Q: The target is a GCN5-related N-acetyltransferase, with this sequence: MYISATKRLYFEELNTSDAPFILELMNTPHWLEHIGDRNIKTLEDAKNVITNTHLKSYREHGFGFYKLLLKSENLSPIGVCGLIKRPELDGVDIGFAFLPAYERQGLGSESALEIIKLAETKFNLKEVLAIVSPENSASIKLLEKLGLTYQKNVTPFSDGKELLLFSKTLKP

The starting binder is a nanobody, numbered sequentially along its chain: QLQLVESGGGLVQAGGSLRLSCTASGSLRYIGWFRQGPGKEREFVAVIILSTGSPYYVDSVKGRFTISRDNAKNTLYLQMNSLKSEDTAVYYCAAEQLFSRTGWYWGKGTRVTVSS

Folding the sequences together gives this model.
Amino acid sequence: MYISATKRLYFEELNTSDAPFILELMNTPHWLEHIGDRNIKTLEDAKNVITNTHLKSYREHGFGFYKLLLKSENLSPIGVCGLIKRPELDGVDIGFAFLPAYERQGLGSESALEIIKLAETKFNLKEVLAIVSPENSASIKLLEKLGLTYQKNVTPFSDGKELLLFSKTLKP
Amino acid sequence: QLQLVESGGGLVQAGGSLRLSCTASGSLRYIGWFRQGPGKEREFVAVIILSTGSPYYVDSVKGRFTISRDNAKNTLYLQMNSLKSEDTAVYYCAAEQLFSRTGWYWGKGTRVTVSS
Repeated sequence: MYISATKRLYFEELNTSDAPFILELMNTPHWLEHIGDRNIKTLEDAKNVITNTHLKSYREHGFGFYKLLLKSENLSPIGVCGLIKRPELDGVDIGFAFLPAYERQGLGSESALEIIKLAETKFNLKEVLAIVSPENSASIKLLEKLGLTYQKNVTPFSDGKELLLFSKTLKP
Repeated sequence: QLQLVESGGGLVQAGGSLRLSCTASGSLRYIGWFRQGPGKEREFVAVIILSTGSPYYVDSVKGRFTISRDNAKNTLYLQMNSLKSEDTAVYYCAAEQLFSRTGWYWGKGTRVTVSS
């Protein structure tokens, strides 16, 4: 389902035929290092991620992660960007990840700016959060460029990994 | 124009083996096999992520089926060992094109029947 567009990107909902794309994305070195290994090793694992996380989020919240399609490559999928409601956080956070060939081309900021706009205008959120590994300096710089500010360190998951919590107020 | 032509289906006894093949040409992002059992929805079986060469399987076939590709012949294979009655299905070769909108292109399918 179409969601939005930017200069270079279309945003669409994921569906279960994207299982190979989810497998590819969740097993990139950057994902494994900075987001974490969720043990997504089979097509069924990826289909379950799509069904139990992403499709569920669209149904329950009206938002979720969106597949990013590059206009200059005939709408080829290149990554994801969107909003997440996690039980571990008191609020909705923004997330993004890209296939390696599409990193460091300004697509992160382009997609995240649009998602922040949708969070405010379409989804009527008053705040957006982000969690990021302290070692992920590129994502930290992106969050700061987007106007998110550091709030505190958190350990939201059972693995005990310490993450930085950022936030942005969307309306006065 | 992308064309996907499957072959190698047939009748086989439980515990037996079959090898499916599919000719496919062009610049592809993913190539693989789906199947549709009697009264069931079409489901993934195996896929190759062509950017890395990595194969991935559904749990029910892992360890029994092997997906491979001969790039020189533009041919995709599915080696099916230790076949079970639940593997009875029409098997479809499928691909997504590189530098193109998401969407699977499908072959006509080849029937595999596993008898007890």

What is the site like?

A: It combines a helical surface, including target P20, F21, L23, E24 and L43, with a loop running from target E73 to P77. Target strands contribute E12 and K67. Every structure here, like every gain or loss, is a computational estimate rather than a measurement.

Q: What does R29K/Y30I do in the first round?

A: It scores below the starting design, which remains the baseline. In the binder's CDR1, R29 hydrogen-bonds to target S76 and rests against P77, while Y30 lies on target P20 and F21 and hydrogen-bonds to E24. The variant cannot be placed reliably, but lysine's fewer hydrogen-bond donors and isoleucine's lack of a ring or hydroxyl could both matter.

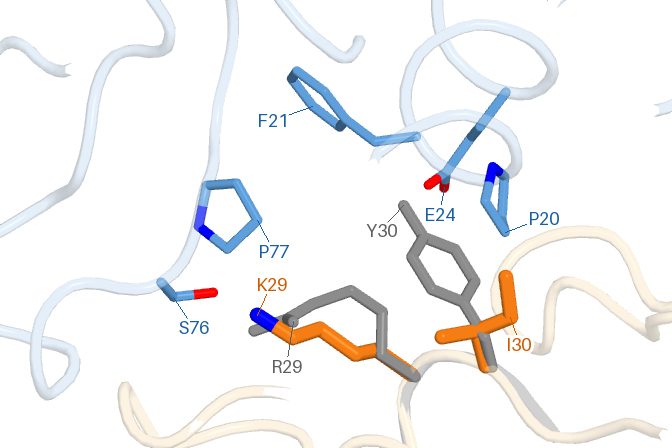
R29K/Y30I is overlaid on the baseline pose, with old side chains gray, new ones orange, and target P20, F21, E24, S76 and P77 blue. These views use one predicted model apiece and draw its polar contacts as dashes; the text follows the consensus of the predictions, so the two can differ.

Q: What about F99N/S100G, in CDR3?

A: That pair is predicted to be strongly deleterious. Binder F99 packs against target E73 and makes a backbone hydrogen bond with N74, while binder S100 only grazes that loop. No dependable pose emerges. Losing the ring may cost packing, and glycine may loosen CDR3.

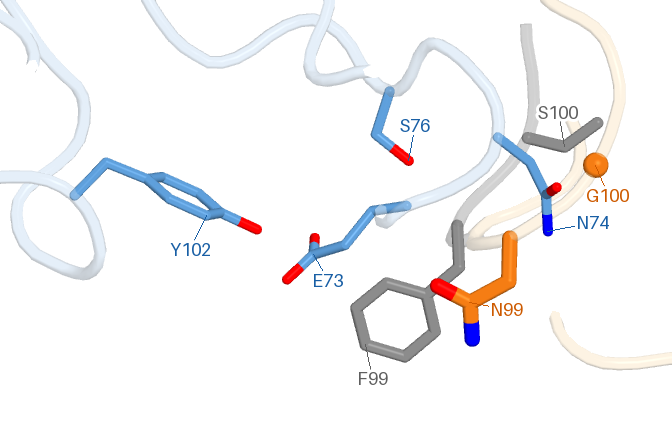
F99N/S100G is shown with target E73, N74 and S76.

Q: How does Y56D/E96S fare?

A: It scores far below the baseline. Binder Y56, at the edge of CDR2, leans on target L23 and K41, whereas binder E96 in CDR3 hardly reaches target S17. The new contacts are uncertain, though a short, charged aspartate seems a poor replacement for an aromatic ring against leucine.

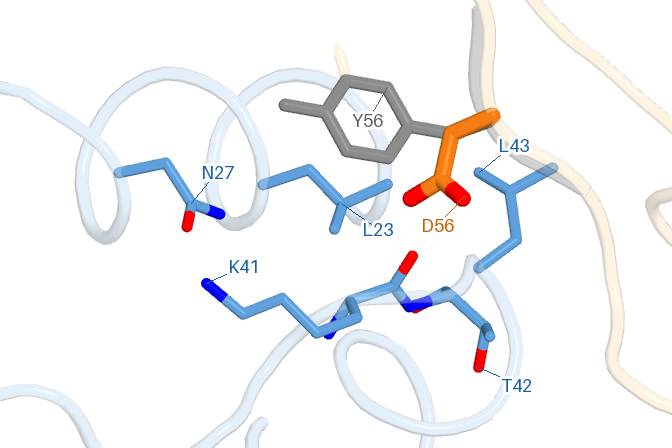
Y56D is overlaid on the baseline pose near target L23, N27 and K41.

Q: And F99I/R101M?

A: The prediction is strongly deleterious. Binder R101 forms a salt bridge with target E12, packs against L75 and pairs its backbone with N74. Methionine cannot supply that charge, and isoleucine removes the ring beside target E73. Either could explain the drop, but there is no reliable pose to inspect.

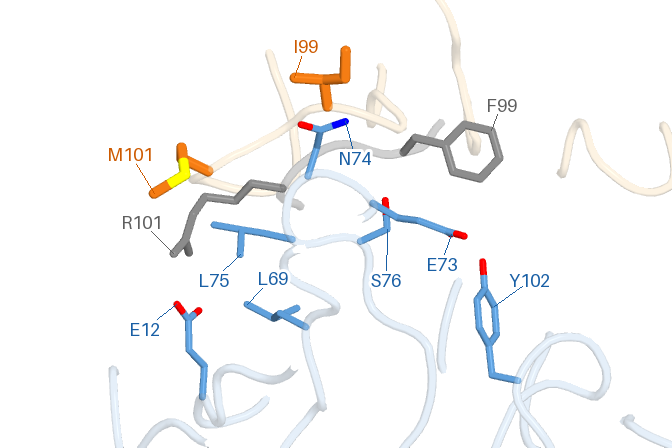
F99I/R101M appears with target E12, E73, N74 and L75.

Q: What happens with R29L/R101A?

A: The variant scores far below the baseline, and its placement is unresolved. Nonpolar side chains cannot reproduce the arginines' hydrogen bond to target S76 or salt bridge to target E12, so two polar anchors are probably lost together.

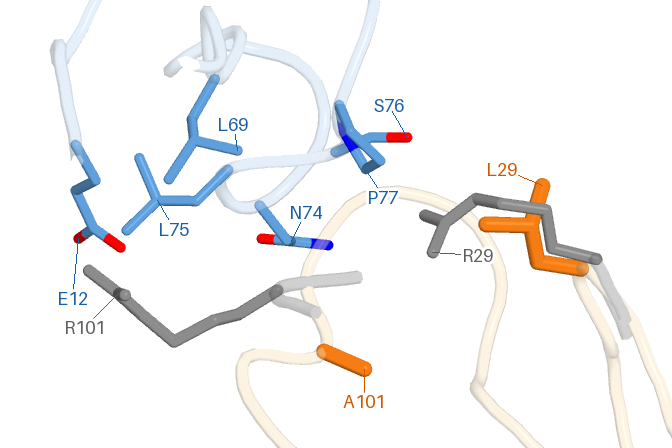
R29L/R101A is overlaid on the baseline pose beside target E12, L75, S76 and P77.

Q: Where does F99P/S100T land?

A: It scores far below the baseline, with no trustworthy pose. Proline removes the aromatic surface against target E73 and restricts the binder backbone where it bonds to target N74. Threonine adds a branch next door, so the pair may distort CDR3.

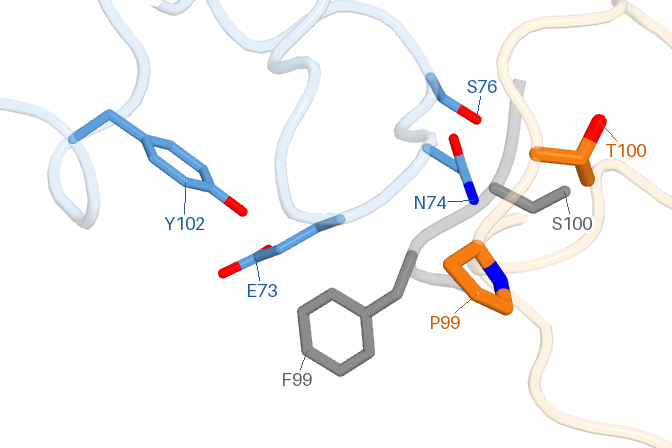
F99P/S100T is drawn beside target E73, N74 and S76.

Q: What is predicted for V47Y/S51R?

A: A strongly deleterious effect. Binder V47, just before CDR2, touches target P20 and L43, and binder S51, within CDR2, hydrogen-bonds to target E24. Both replacements are much larger and may crowd the helical surface, even though arginine could complement glutamate. Their actual placement is uncertain.

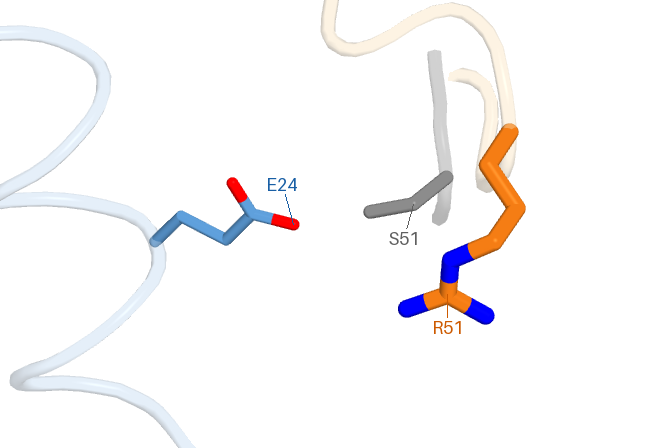
S51R is overlaid on the baseline pose next to target E24.

Q: How does F99Y/S100R compare?

A: It scores above the baseline and is carried forward. Binder Y99 keeps the packing against target E73 and the backbone bond to N74, while R100, like the serine it replaces, only brushes the target loop. Elsewhere, binder V47 loses target P20, and binder D59 loses its hydrogen bond to target T42 and packing against E44. These contacts do not explain the gain.

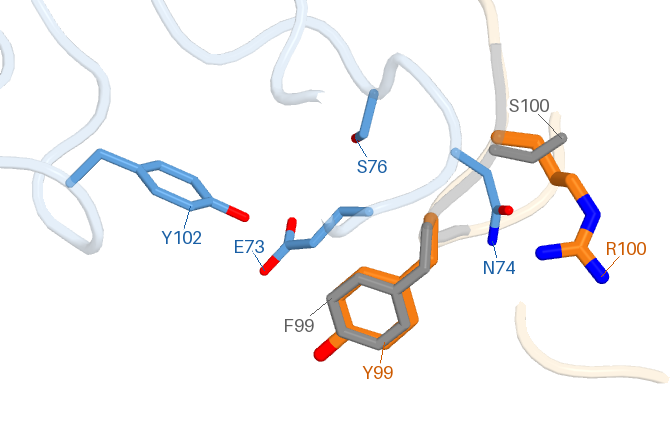
F99Y/S100R is shown with target E73, N74 and S76.

Q: On that baseline, what does R29M/Y56V do?

A: It is predicted to be strongly deleterious. The complex is unresolved, but methionine lacks the donors arginine offers target S76, and valine may be too short to cover target L23 and K41 as tyrosine does.

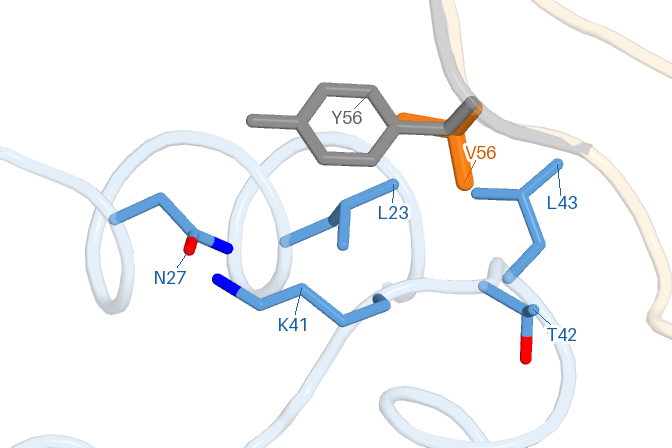
Y56V is overlaid on the baseline pose near target L23, N27 and K41.

Q: And the round with R29Y/R101I?

A: It scores far below the baseline and yields no convincing pose. Isoleucine might still pack against target L75, but cannot form a salt bridge with E12. Tyrosine can hydrogen-bond, yet its rigid ring may not meet target S76 as flexible arginine does.

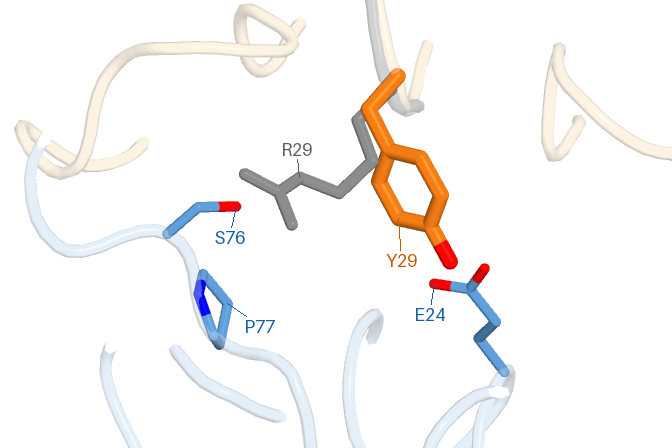
R29Y is overlaid on the baseline pose beside target E24, S76 and P77.

Q: What comes of R101W/W104V?

A: These mutations are predicted to be strongly deleterious together. The first removes the charge paired with target E12, and the second shrinks a CDR3 side chain resting on target P20. Lost charge pairing and packing are plausible causes, although the new geometry is unknown.

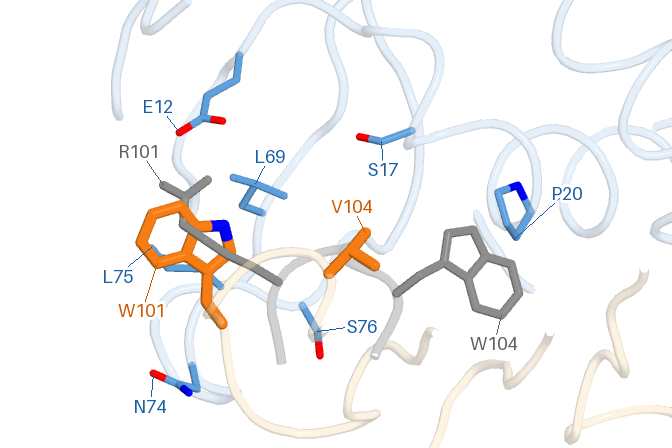
R101W/W104V appears with target E12, S17, P20 and L75.

Q: How about Y99N/T102S?

A: It scores below the baseline. Binder N99 retains the backbone bond to target N74 but no longer packs against E73. Binder position 102 makes only glancing contact before and after. Binder V47 and I49 gain packing on target P20 and L23, respectively, while binder D59 approaches the similarly charged target E44. The missing ring or that repulsion may outweigh the added packing.

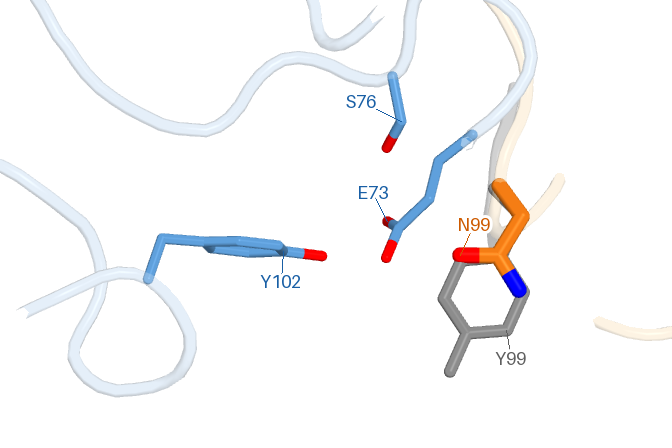
Y99N is drawn with target E73, S76 and Y102.

Q: What does E96W/Y99H give?

A: It is predicted to be beneficial and becomes the baseline. Where binder E96 only skims target S17, W96 packs against target P20, a good partner for an aromatic face. Binder H99 keeps tyrosine's contacts and adds a hydrogen bond to target E73. Either mutation could drive the gain.

Binder R29 also gains a salt bridge to target E24, while binder R101 nears the positive target K67. Binder R29, Y30 and V47 lose packing against target P77, F21 and L43, respectively.

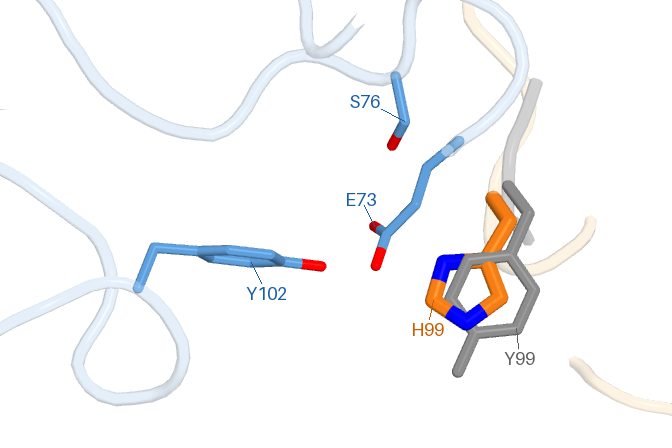
Y99H is drawn with target E73, S76 and Y102.

Q: From there, how does R29I/H99S do?

A: It scores far below the baseline, without a reliable pose. Binder R29 now engages target E24, S76 and the backbone of P77, polar interactions that an isoleucine side chain cannot make. Serine is probably too small to replace histidine against target E73.

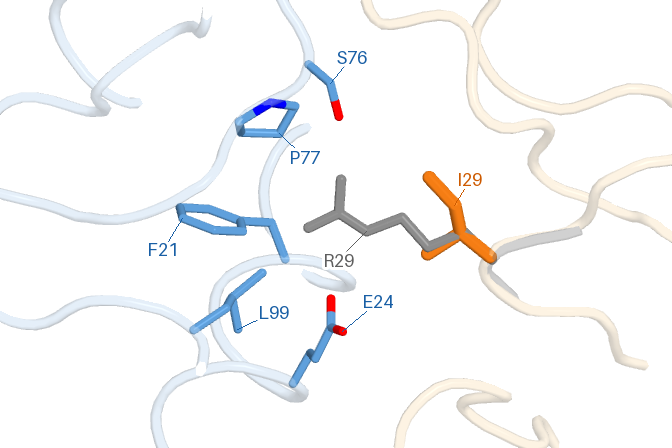
R29I is overlaid on the baseline pose near target E24, S76 and P77.

Q: What is the effect of H99N/G103E?

A: It is predicted to be strongly deleterious. Binder N99 still packs against target E73 and keeps the backbone bond to N74, but the hydrogen bond to E73 disappears. Binder F34, F44 and Y56 lose packing against target L43, T42 and N27, respectively. Neither residue at binder position 103 makes lasting target contact, though replacing glycine may reshape CDR3.

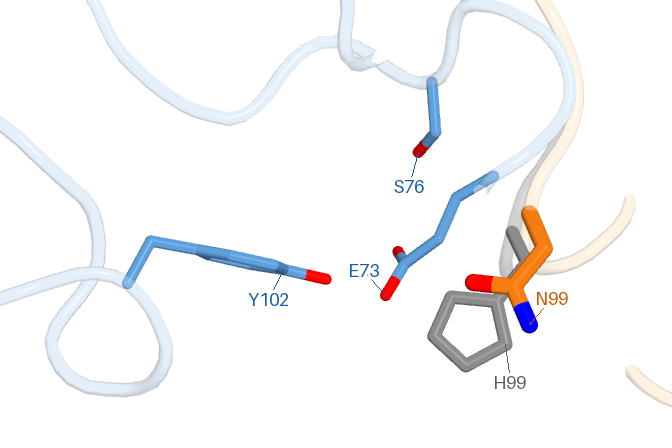
H99N is shown beside target E73, S76 and Y102.

Q: And W96T/R101N?

A: That variant scores far below the baseline. Binder T96 loses tryptophan's contact with target P20. Binder N101 still touches target L75 and gains a backbone bond to N74, but the E12 salt bridge is gone. Packing also shifts around binder Y30, F34 and F44. Relieving the repulsion from target K67 apparently does not offset the losses.

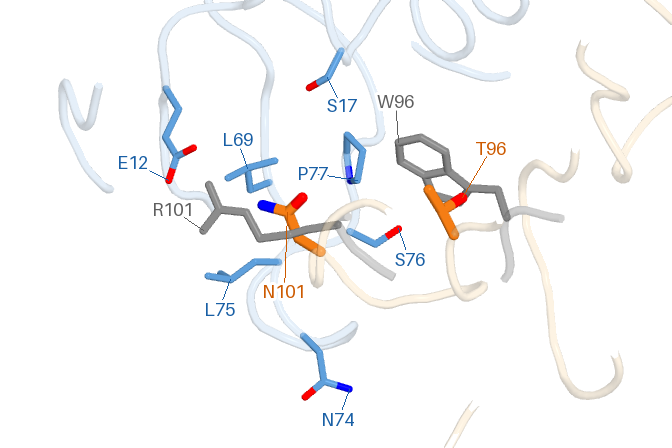
W96T/R101N appears with target E12, S17, N74 and L75.

Q: Which design is best overall?

A: The one carrying E96W/F99H/S100R, which scores far above the start and has a moderately confident predicted interface. Its sequence is: QLQLVESGGGLVQAGGSLRLSCTASGSLRYIGWFRQGPGKEREFVAVIILSTGSPYYVDSVKGRFTISRDNAKNTLYLQMNSLKSEDTAVYYCAAWQLHRRTGWYWGKGTRVTVSS

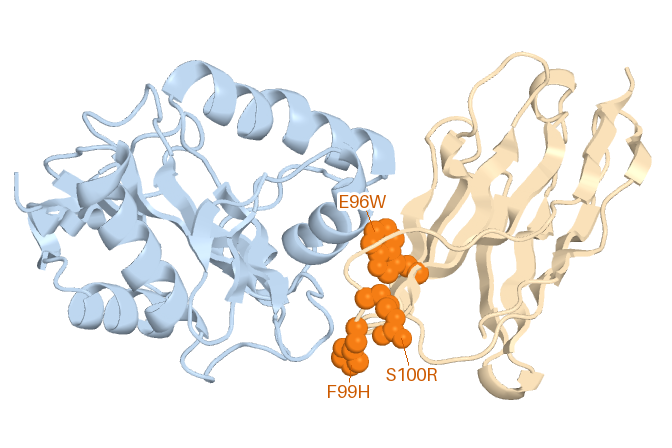
The final complex shows the target in pale blue, the binder in pale orange and the E96W/F99H/S100R side chains as orange spheres.

Q: What does this target want from a binder?

A: The predictions favor arginine at binder positions 29 and 101, the first reaching target E24, S76 and P77, the second pairing with target E12. They favor aromatic cover on the helical surface: binder Y30, W96 and W104 around target P20, and binder Y56 against target L23, N27 and K41. Framework F34 and F44 on the binder cover target L43, while the small binder S51 hydrogen-bonds to target E24.

At binder position 99, they favor a ring against target E73, with histidine adding a hydrogen bond. Binder R100 is retained, but its role is unclear. Variants score lower when they replace either anchoring arginine, remove these rings or enlarge binder positions 47 and 51 together. Because every round pairs two mutations, each single-position preference remains an inference.